User: The target is the DUF4440 domain-containing protein from Sphingomonadales.

Target sequence: MGYTGPAEDRLAIRELIEAYADAVTRRDAEDWVACWAEDARWEMPDYPEFPPQTGRENIVNLWVSAMAQYPGIMFQAWPGAIEVEGDRAKVRCWTAEVYDQDGDTVRDRGAYEDECVKVDGRWLFSKRSFRNIHKQKQPRGA

Starting minibinder: SLEEELRDVMAKMFKTGRQLREAEDPEEKEEKIRELERLYAEAKRIAEATGSKRDQNVVEQAFSILLALRLQ

In silico complex, binder last:
Amino acid sequence: MGYTGPAEDRLAIRELIEAYADAVTRRDAEDWVACWAEDARWEMPDYPEFPPQTGRENIVNLWVSAMAQYPGIMFQAWPGAIEVEGDRAKVRCWTAEVYDQDGDTVRDRGAYEDECVKVDGRWLFSKRSFRNIHKQKQPRGA
Amino acid sequence: SLEEELRDVMAKMFKTGRQLREAEDPEEKEEKIRELERLYAEAKRIAEATGSKRDQNVVEQAFSILLALRLQ
């Protein structure tokens, strides 16, 4: 799997991924929810405190509650693969984030397995499934 | 501000939820459940004071999710 499909679609999907990461870093709920399709699904199977959510309203409500834990988060994401077929796409996305939690600086490395849909000329996430790869904790100020 | 207070209480709720998930001792579990209920009551009061329906829904959803961790 690599980068297949029209260049303009692949650029728009890269910008979607970056818009998502920007919204997370600013903790901006309106910009963040705008990245999701109305009936989208968000999954984080490694985190039982974040059960799967279906629907934009459920997704944003969970996200807003979760972001209370991450006041200084910086979130980065980049696609390692984008496969566009018509108005749908699959993405393998790598993530890196840093935040403070319980007196530690935490560096999470993860991956999203994504499905995207083009709706009214805009690419949106229809499904994001997050997997943790590695979590590193270090006491803040150490 | 009320929004900052709500964020602080919500962060404590999620921390308590993680502690509840990790607790092996029944007495520790019960202690964490009571703390979660106390934090929920505080968060609910703050969310109602904001006048925001989203804040109220967020608090209710978070409590339901975090309380379910007692079943692990």
């Amino acid at each position: 799997m690599g980068y297949t499909g029209p260049a303009e679609d692949r650029l728009a999907i890269r910008e979607l991924i970056e818009a998502y990461a920007d919204a997370v870093t600013r903790r901006d709920a309106e910009d963040w929810v705008a990245c999701w399709a109305e009936d989208a699904r968000w999954e984080m199977p490694d985190y039982p405190e974040f059960p799967p959510q279906t629907g934009r309203e459920n997704i944003v409500n969970l996200w807003v509650s979760a972001m209370a834990q991450y006041p200084g988060i910086m979130f980065q994401a980049w696609p390692g693969a984008i496969e566009v077929e018509g108005d749908r796409a699959k993405v393998r996305c790598w993530t890196a984030e840093v935040y403070d939690q319980d007196g530690d600086t935490v560096r999470d490395r993860g991956a999203y397995e994504d499905e995207c849909v083009k709706v009214d000329g805009r690419w949106l996430f229809s499904k994001r499934s997050f997997r943790n790869i590695h979590k590193q904790k270090q006491p803040r100020g150490a | 501000s009320l929004e900052e207070e709500l964020r602080d209480v919500m962060a404590k709720m999620f921390k308590t939820g993680r502690q509840l998930r990790e607790a092996e001792d029944p007495e520790e579990k019960e202690e964490k459940i009571r703390e979660l209920e106390r934090l929920y009551a505080e968060a609910k009061r703050i969310a109602e004071a904001t006048g925001s329906k989203r804040d109220q829904n967020v608090v209710e959803q978070a409590f339901s999710i975090l309380l379910a961790l007692r079943l692990q």

All structures and shifts in binding here are predictions, not measurements. What does F14W do in the binder's first helix?

Advisor: It gives a predicted gain and becomes the reference. The starting binder cannot be placed reliably on the target, so Phe14 has no contacts to compare. Trp14 nestles against the target's Glu49, Phe50, Leu62, Ser65, Ala66 and Gln69, and hydrogen-bonds to the backbone of Ser65. Its indole offers both a broad packing surface and an NH donor, which probably suits this partly greasy, partly polar site.

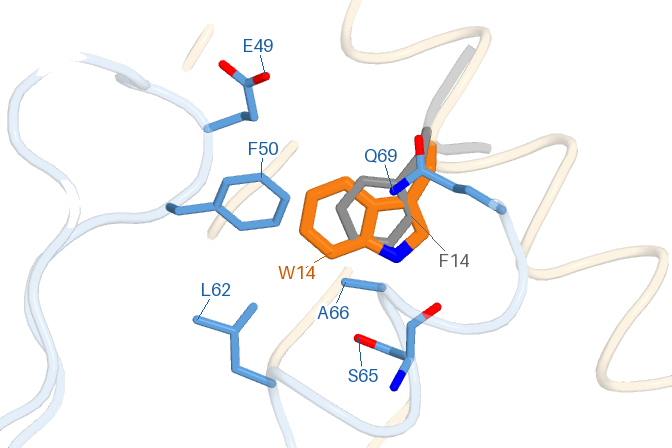
F14W, with the old side chain gray, the new one orange, and target residues including Phe50, Leu62 and Ser65 blue. Here and below, any dashes link polar atoms that lie close in one sampled model; only those that persist from model to model count as bonds in the text.

User: What about W14Y+N57R, which also alters the third helix?

Advisor: The result is a predicted loss. Tyr14 hydrogen-bonds to target Ser65 but lacks tryptophan's backbone bond and its reach to target Glu49 and Leu62. Binder Lys15 also loses its salt bridge to target Asp102. Arg57 pairs with target Glu57, which Asn57 only grazes, and binder Ile65 meets target Glu49, but these additions apparently fall short of compensating.

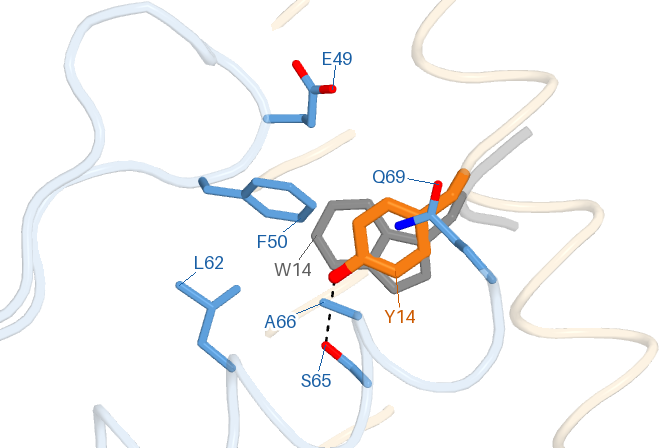
W14Y beside the target's Glu49, Phe50, Leu62 and Ser65.

User: How does K15R+R54H compare with the reference?

Advisor: It brings a predicted loss, and the binder's placement becomes uncertain. In the reference, binder Lys15 forms a salt bridge with target Asp102, while binder Arg54 only brushes the target. Arginine would preserve the charge at position 15, but without a dependable structure, neither change can be singled out.

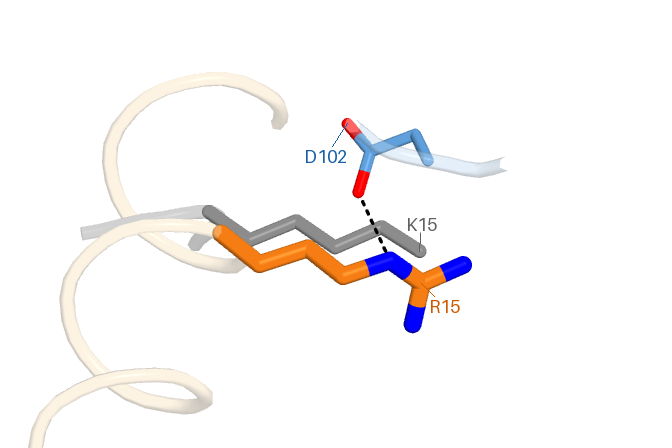
K15R and the target's Asp102.

User: And W14I alone?

Advisor: A large predicted loss follows, again with no reliable binding arrangement. Isoleucine is hydrophobic, but it is short, branched and has no side-chain donor. It probably cannot span the surface from target Phe50 to Gln69 as Trp14 does, and it cannot replace the indole's bond to target Ser65.

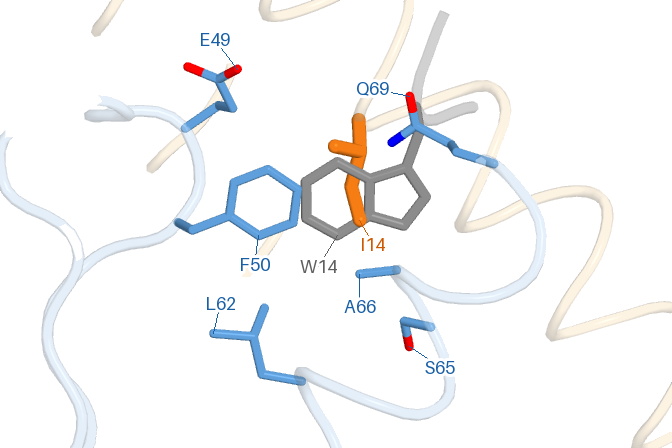
W14I among the target's Phe50, Ser65, Ala66 and Gln69.

User: What happens with D55Y, in the binder's third helix?

Advisor: This candidate shows a large predicted gain, so the reference now carries F14W+D55Y. Asp55 has no lasting contact with the target, and Tyr55 merely skims target Val64, while binder Leu69 loses its packing against target Pro48. The contacts do not explain so large an effect. Removing a charge near a nonpolar patch, or favoring the binder's helix, might contribute.

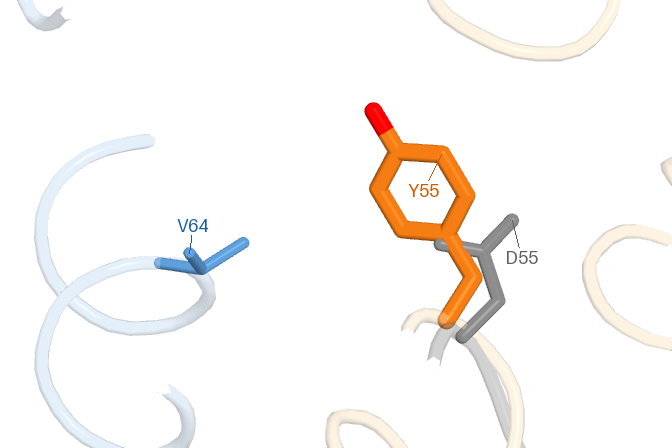
D55Y near the target's Val64.

User: With Tyr55 in place, what does going back with W14F do?

Advisor: It causes a large predicted loss. Phe14 still lies against target Phe50, Ser65 and Gln69, but gives up Glu49, Leu62, Ala66 and the hydrogen bonding to Ser65. The bridge from binder Lys15 to target Asp102 also disappears. An aromatic ring alone seems insufficient, so the indole's size, its donor or both likely matter.

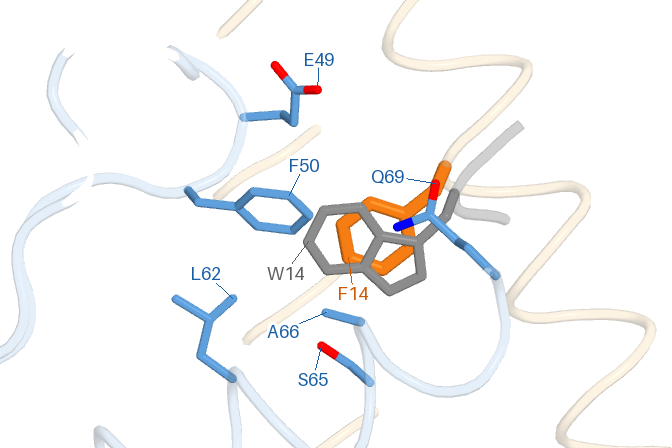
W14F with the target's Glu49, Phe50, Leu62 and Ser65.

User: How does A11M fare, in the first helix?

Advisor: The predicted loss is large. Both Ala11 and Met11 rest on target Ala68, so the longer side chain finds no new partner, and the contacts give no clear cause. One possibility is that the two helices approach too closely here to accommodate much more than a methyl group.

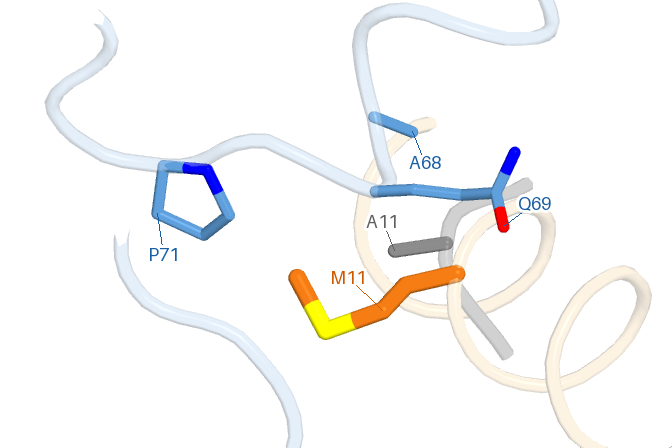
A11M beside the target's Ala68, Gln69 and Pro71.

User: What comes of R21W+L69H, on the first and third helices?

Advisor: Together they produce a large predicted loss. Binder Arg21 lies against target Pro48 and forms a salt bridge with target Glu49, whereas Trp21 only packs against Glu49. His69 touches that glutamate as Leu69 does, but binder Trp14 loses contact with it. The new rings may disturb this target loop, though their effects cannot be separated.

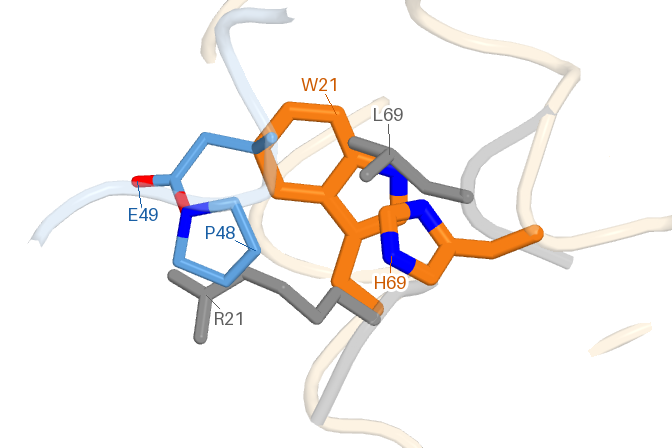
R21W+L69H with the target's Pro48 and Glu49.

User: And L69R by itself?

Advisor: That is a predicted loss. Arg69 keeps leucine's contact with target Glu49 and adds packing and a backbone hydrogen bond at target Pro48. However, binder Arg21 shifts its packing from Pro48 to Glu49, and binder Lys15 loses its bridge to target Asp102. The local additions may cost more elsewhere than they return.

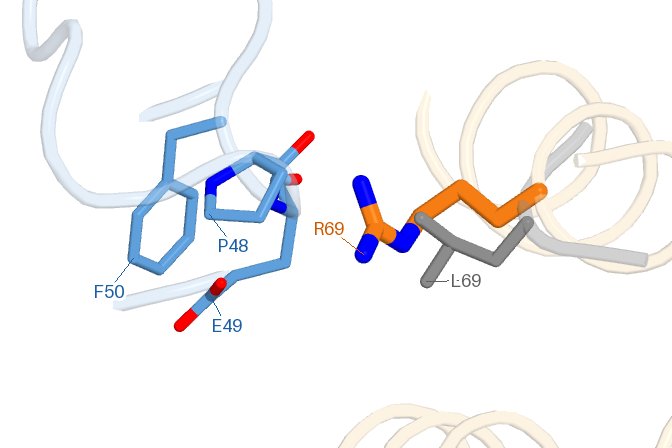
L69R alongside the target's Pro48, Glu49 and Phe50.

User: What is the outcome for R18P+Q72M?

Advisor: It is a large predicted loss. Arg18, in the binder's first helix, hydrogen-bonds to target Gln69 and pairs with target Asp102, while Pro18 only grazes target Glu49. Proline also tends to distort helices, which could explain why binder Met10 and Trp14 lose some of their contacts. At the binder's tip, Gln72 and Met72 both scarcely reach target Pro48, making proline the likelier cause, although it is not tested alone.

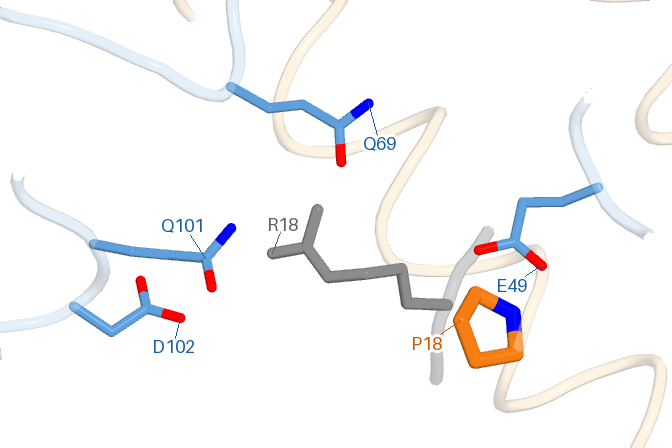
R18P with the target's Glu49, Gln69, Gln101 and Asp102.

User: What does R21I do?

Advisor: Predicted binding is essentially unchanged, and the reference stays. Ile21 trades arginine's salt bridge to target Glu49 for packing against the same residue, and binder Leu69 takes over the contact with target Pro48. That bridge appears dispensable, perhaps because water competes well for charges at the edge of an interface.

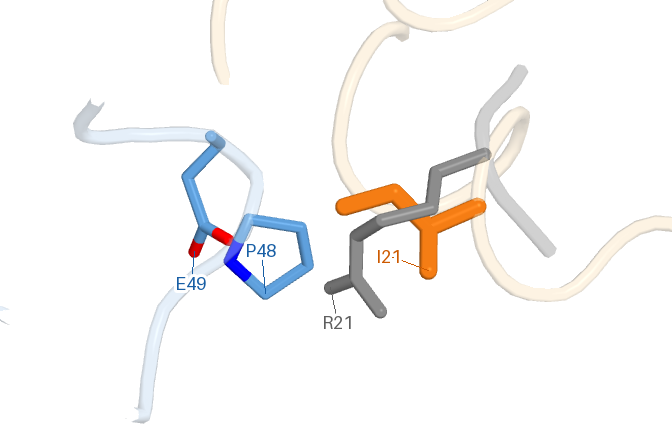
R21I next to the target's Pro48 and Glu49.

User: How about Q61F+Q72G?

Advisor: This pair leads to a large predicted loss. Gln61, in the binder's third helix, hydrogen-bonds to target Gln53 and to the backbone of target Asn58 and Leu62. Phe61 covers the same area but can make none of those bonds, probably leaving polar groups unsatisfied. Gly72 gives up only a faint touch on target Pro48, though it may share responsibility.

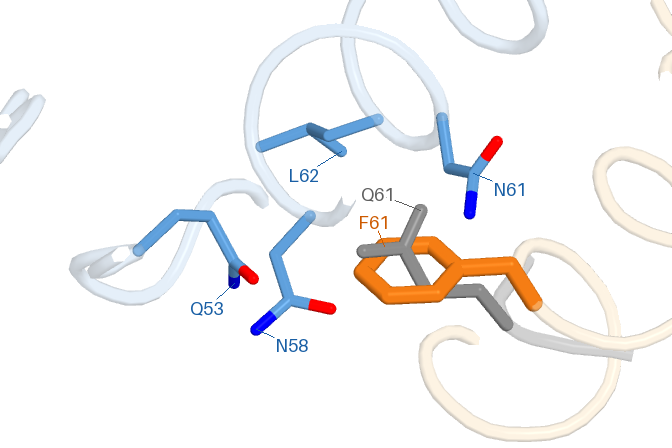
Q61F among the target's Gln53, Asn58, Asn61 and Leu62.

User: Back in the first helix, what about M10N?

Advisor: A large loss is predicted. Met10 packs against target Ser65 and Ala68, while Asn10 hardly reaches either. Asparagine is shorter, more polar and less suited to a helix, so it may weaken both the packing and the helix that carries binder Trp14.

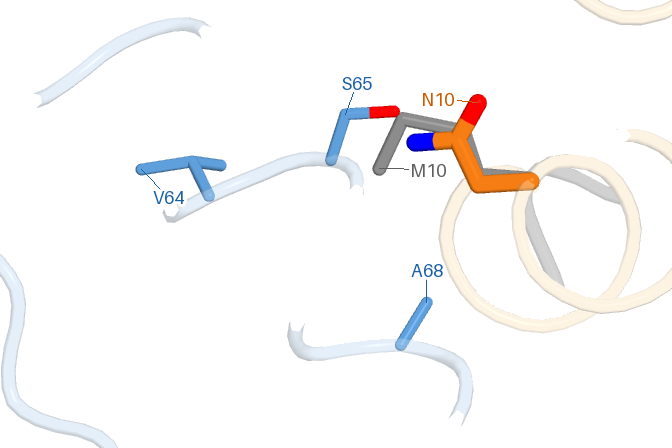
M10N facing the target's Val64, Ser65 and Ala68.

User: And M10F+R21M?

Advisor: This candidate earns a predicted gain, and both changes join F14W+D55Y in the reference. Phe10 keeps methionine's packing on target Ser65 but not Ala68. Met21 keeps arginine's contact with target Pro48 without the bridge to Glu49. No new partner accounts for the gain. Burying more nonpolar surface could help, but neither change can be credited alone.

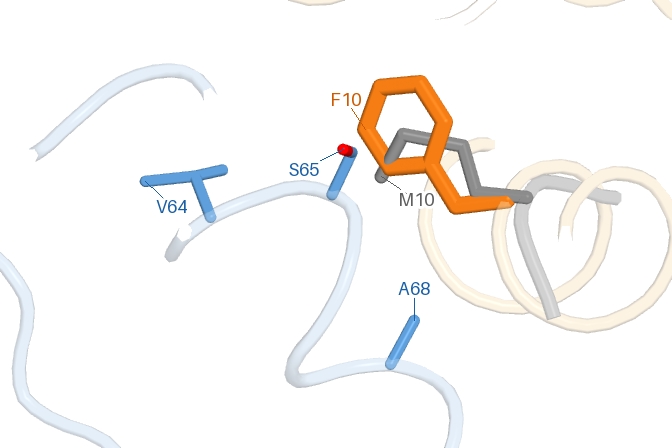
M10F with the target's Val64, Ser65 and Ala68.

User: How does V58R, in the third helix, compare with that reference?

Advisor: It comes out as a predicted loss. Val58 sits against Asn61, Val64 and Ser65 on the target's helix. Arg58 adds a hydrogen bond to Asn61 but loses Ser65. A compact nonpolar side chain seems to fit this surface better than a long, charged one.

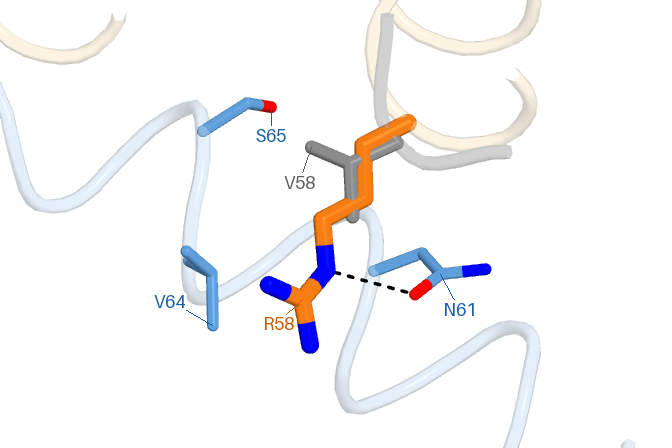
V58R against the target's Asn61, Val64 and Ser65.

User: What happens with W14L?

Advisor: The candidate takes a large predicted loss. Of tryptophan's target partners, Leu14 retains only Phe50 and Gln69, with no hydrogen bond to Ser65. Binder Ala11 also leaves target Ala68, and binder Lys15 loses its bridge to target Asp102. New packing by binder Phe10, Arg18 and Tyr55 suggests that the interface resettles without making up for the indole.

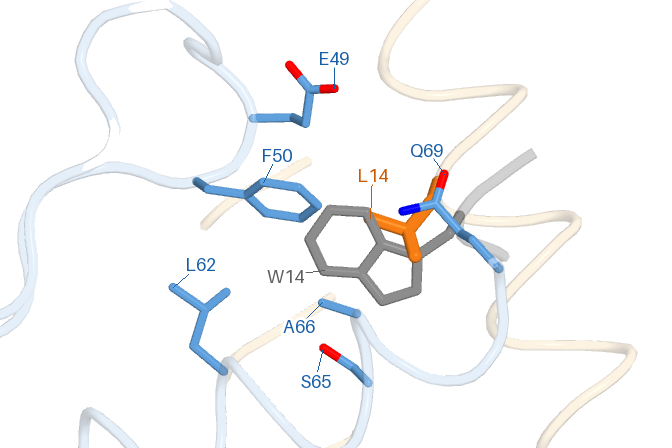
W14L amid the target's Phe50, Leu62, Ser65 and Gln69.

User: What about the third-helix neighbors Q61K+A62D?

Advisor: They give a large predicted loss. Lys61 still hydrogen-bonds to target Gln53 but loses glutamine's bonds to the target backbone. Lysine can only donate hydrogen bonds, whereas an amide also accepts them. Asp62 bonds to target Ser65, which Ala62 only brushes, while binder Trp14 loses its bond to that serine's backbone and binder Val58 leaves target Val64. Either new charge could be upsetting this network.

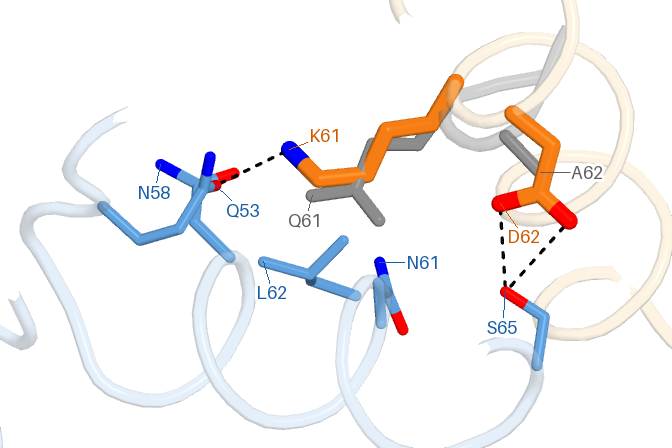
Q61K+A62D with the target's Gln53, Asn58, Leu62 and Ser65.

User: What does R54A do, earlier in that helix?

Advisor: It makes no appreciable difference to predicted binding, so the reference keeps Arg54. That arginine only skims target Glu57, Val60 and Asn61, and Ala54 makes no persistent contact. The long side chain appears to contribute little.

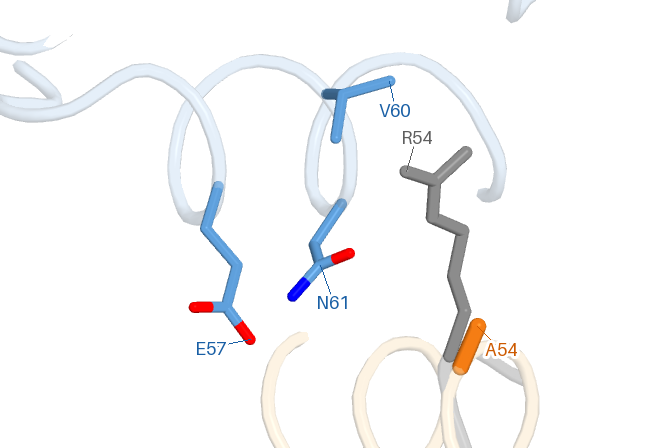
R54A near the target's Glu57, Val60 and Asn61.

User: And W14L+R54F?

Advisor: The prediction is a large loss, with no trustworthy placement of the binder and thus no new contacts to read. The candidate replaces both the extensively packed Trp14 and the peripheral Arg54. Since W14L alone already gives a large predicted loss, the missing indole is the likely cause, and Phe54 does not rescue it.

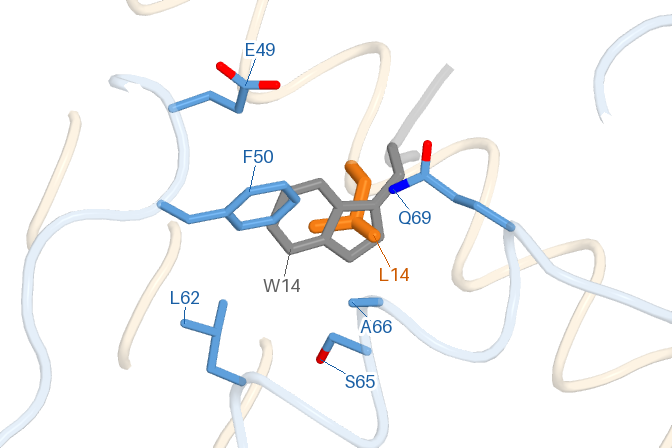
W14L with the target's Glu49, Phe50, Ser65 and Ala66.

User: Which candidate is best overall, and what does this target want from a binder?

Advisor: The best is M10F+F14W+R21M+D55Y, with a large predicted gain over the start and a confidently modelled interface.

Its sequence: SLEEELRDVFAKMWKTGRQLMEAEDPEEKEEKIRELERLYAEAKRIAEATGSKRYQNVVEQAFSILLALRLQ

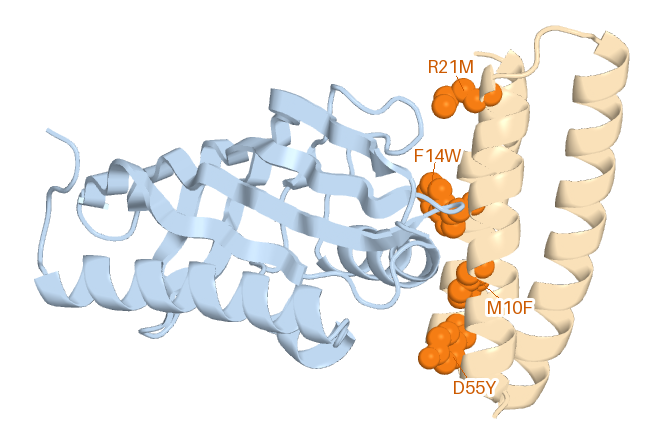
The whole final complex, with the target pale blue, the binder pale orange and the side chains that differ from the start as orange spheres.

Above all, the predictions favor tryptophan at binder position 14, where it spans the target's loop at Phe50 and helix at Ser65 while donating a hydrogen bond. Around it, they favor a small Ala11, a compact nonpolar Val58 and a sizable hydrophobic side chain at position 10. Tyrosine is strongly preferred to aspartate at position 55, for reasons the contacts leave open.

The favored polar contacts come from the amide of binder Gln61, which bonds to target Gln53 and nearby backbone, and from positively charged binder Lys15 and Arg18, which pair with target Asp102. Binder Met21, Ile65, Leu69 and Gln72 line the target loop from Pro48 to Pro51. Binder positions 21 and 54 can each do without arginine.

The predictions argue against a smaller residue at binder position 14, a bulky one at 11, a short polar one at 10, and arginine at 58 or 69. Less certainly, because the evidence comes from paired changes, they discourage proline at 18 and replacing Gln61. An added hydrogen bond or salt bridge seems a poor trade when it disturbs contacts already in place.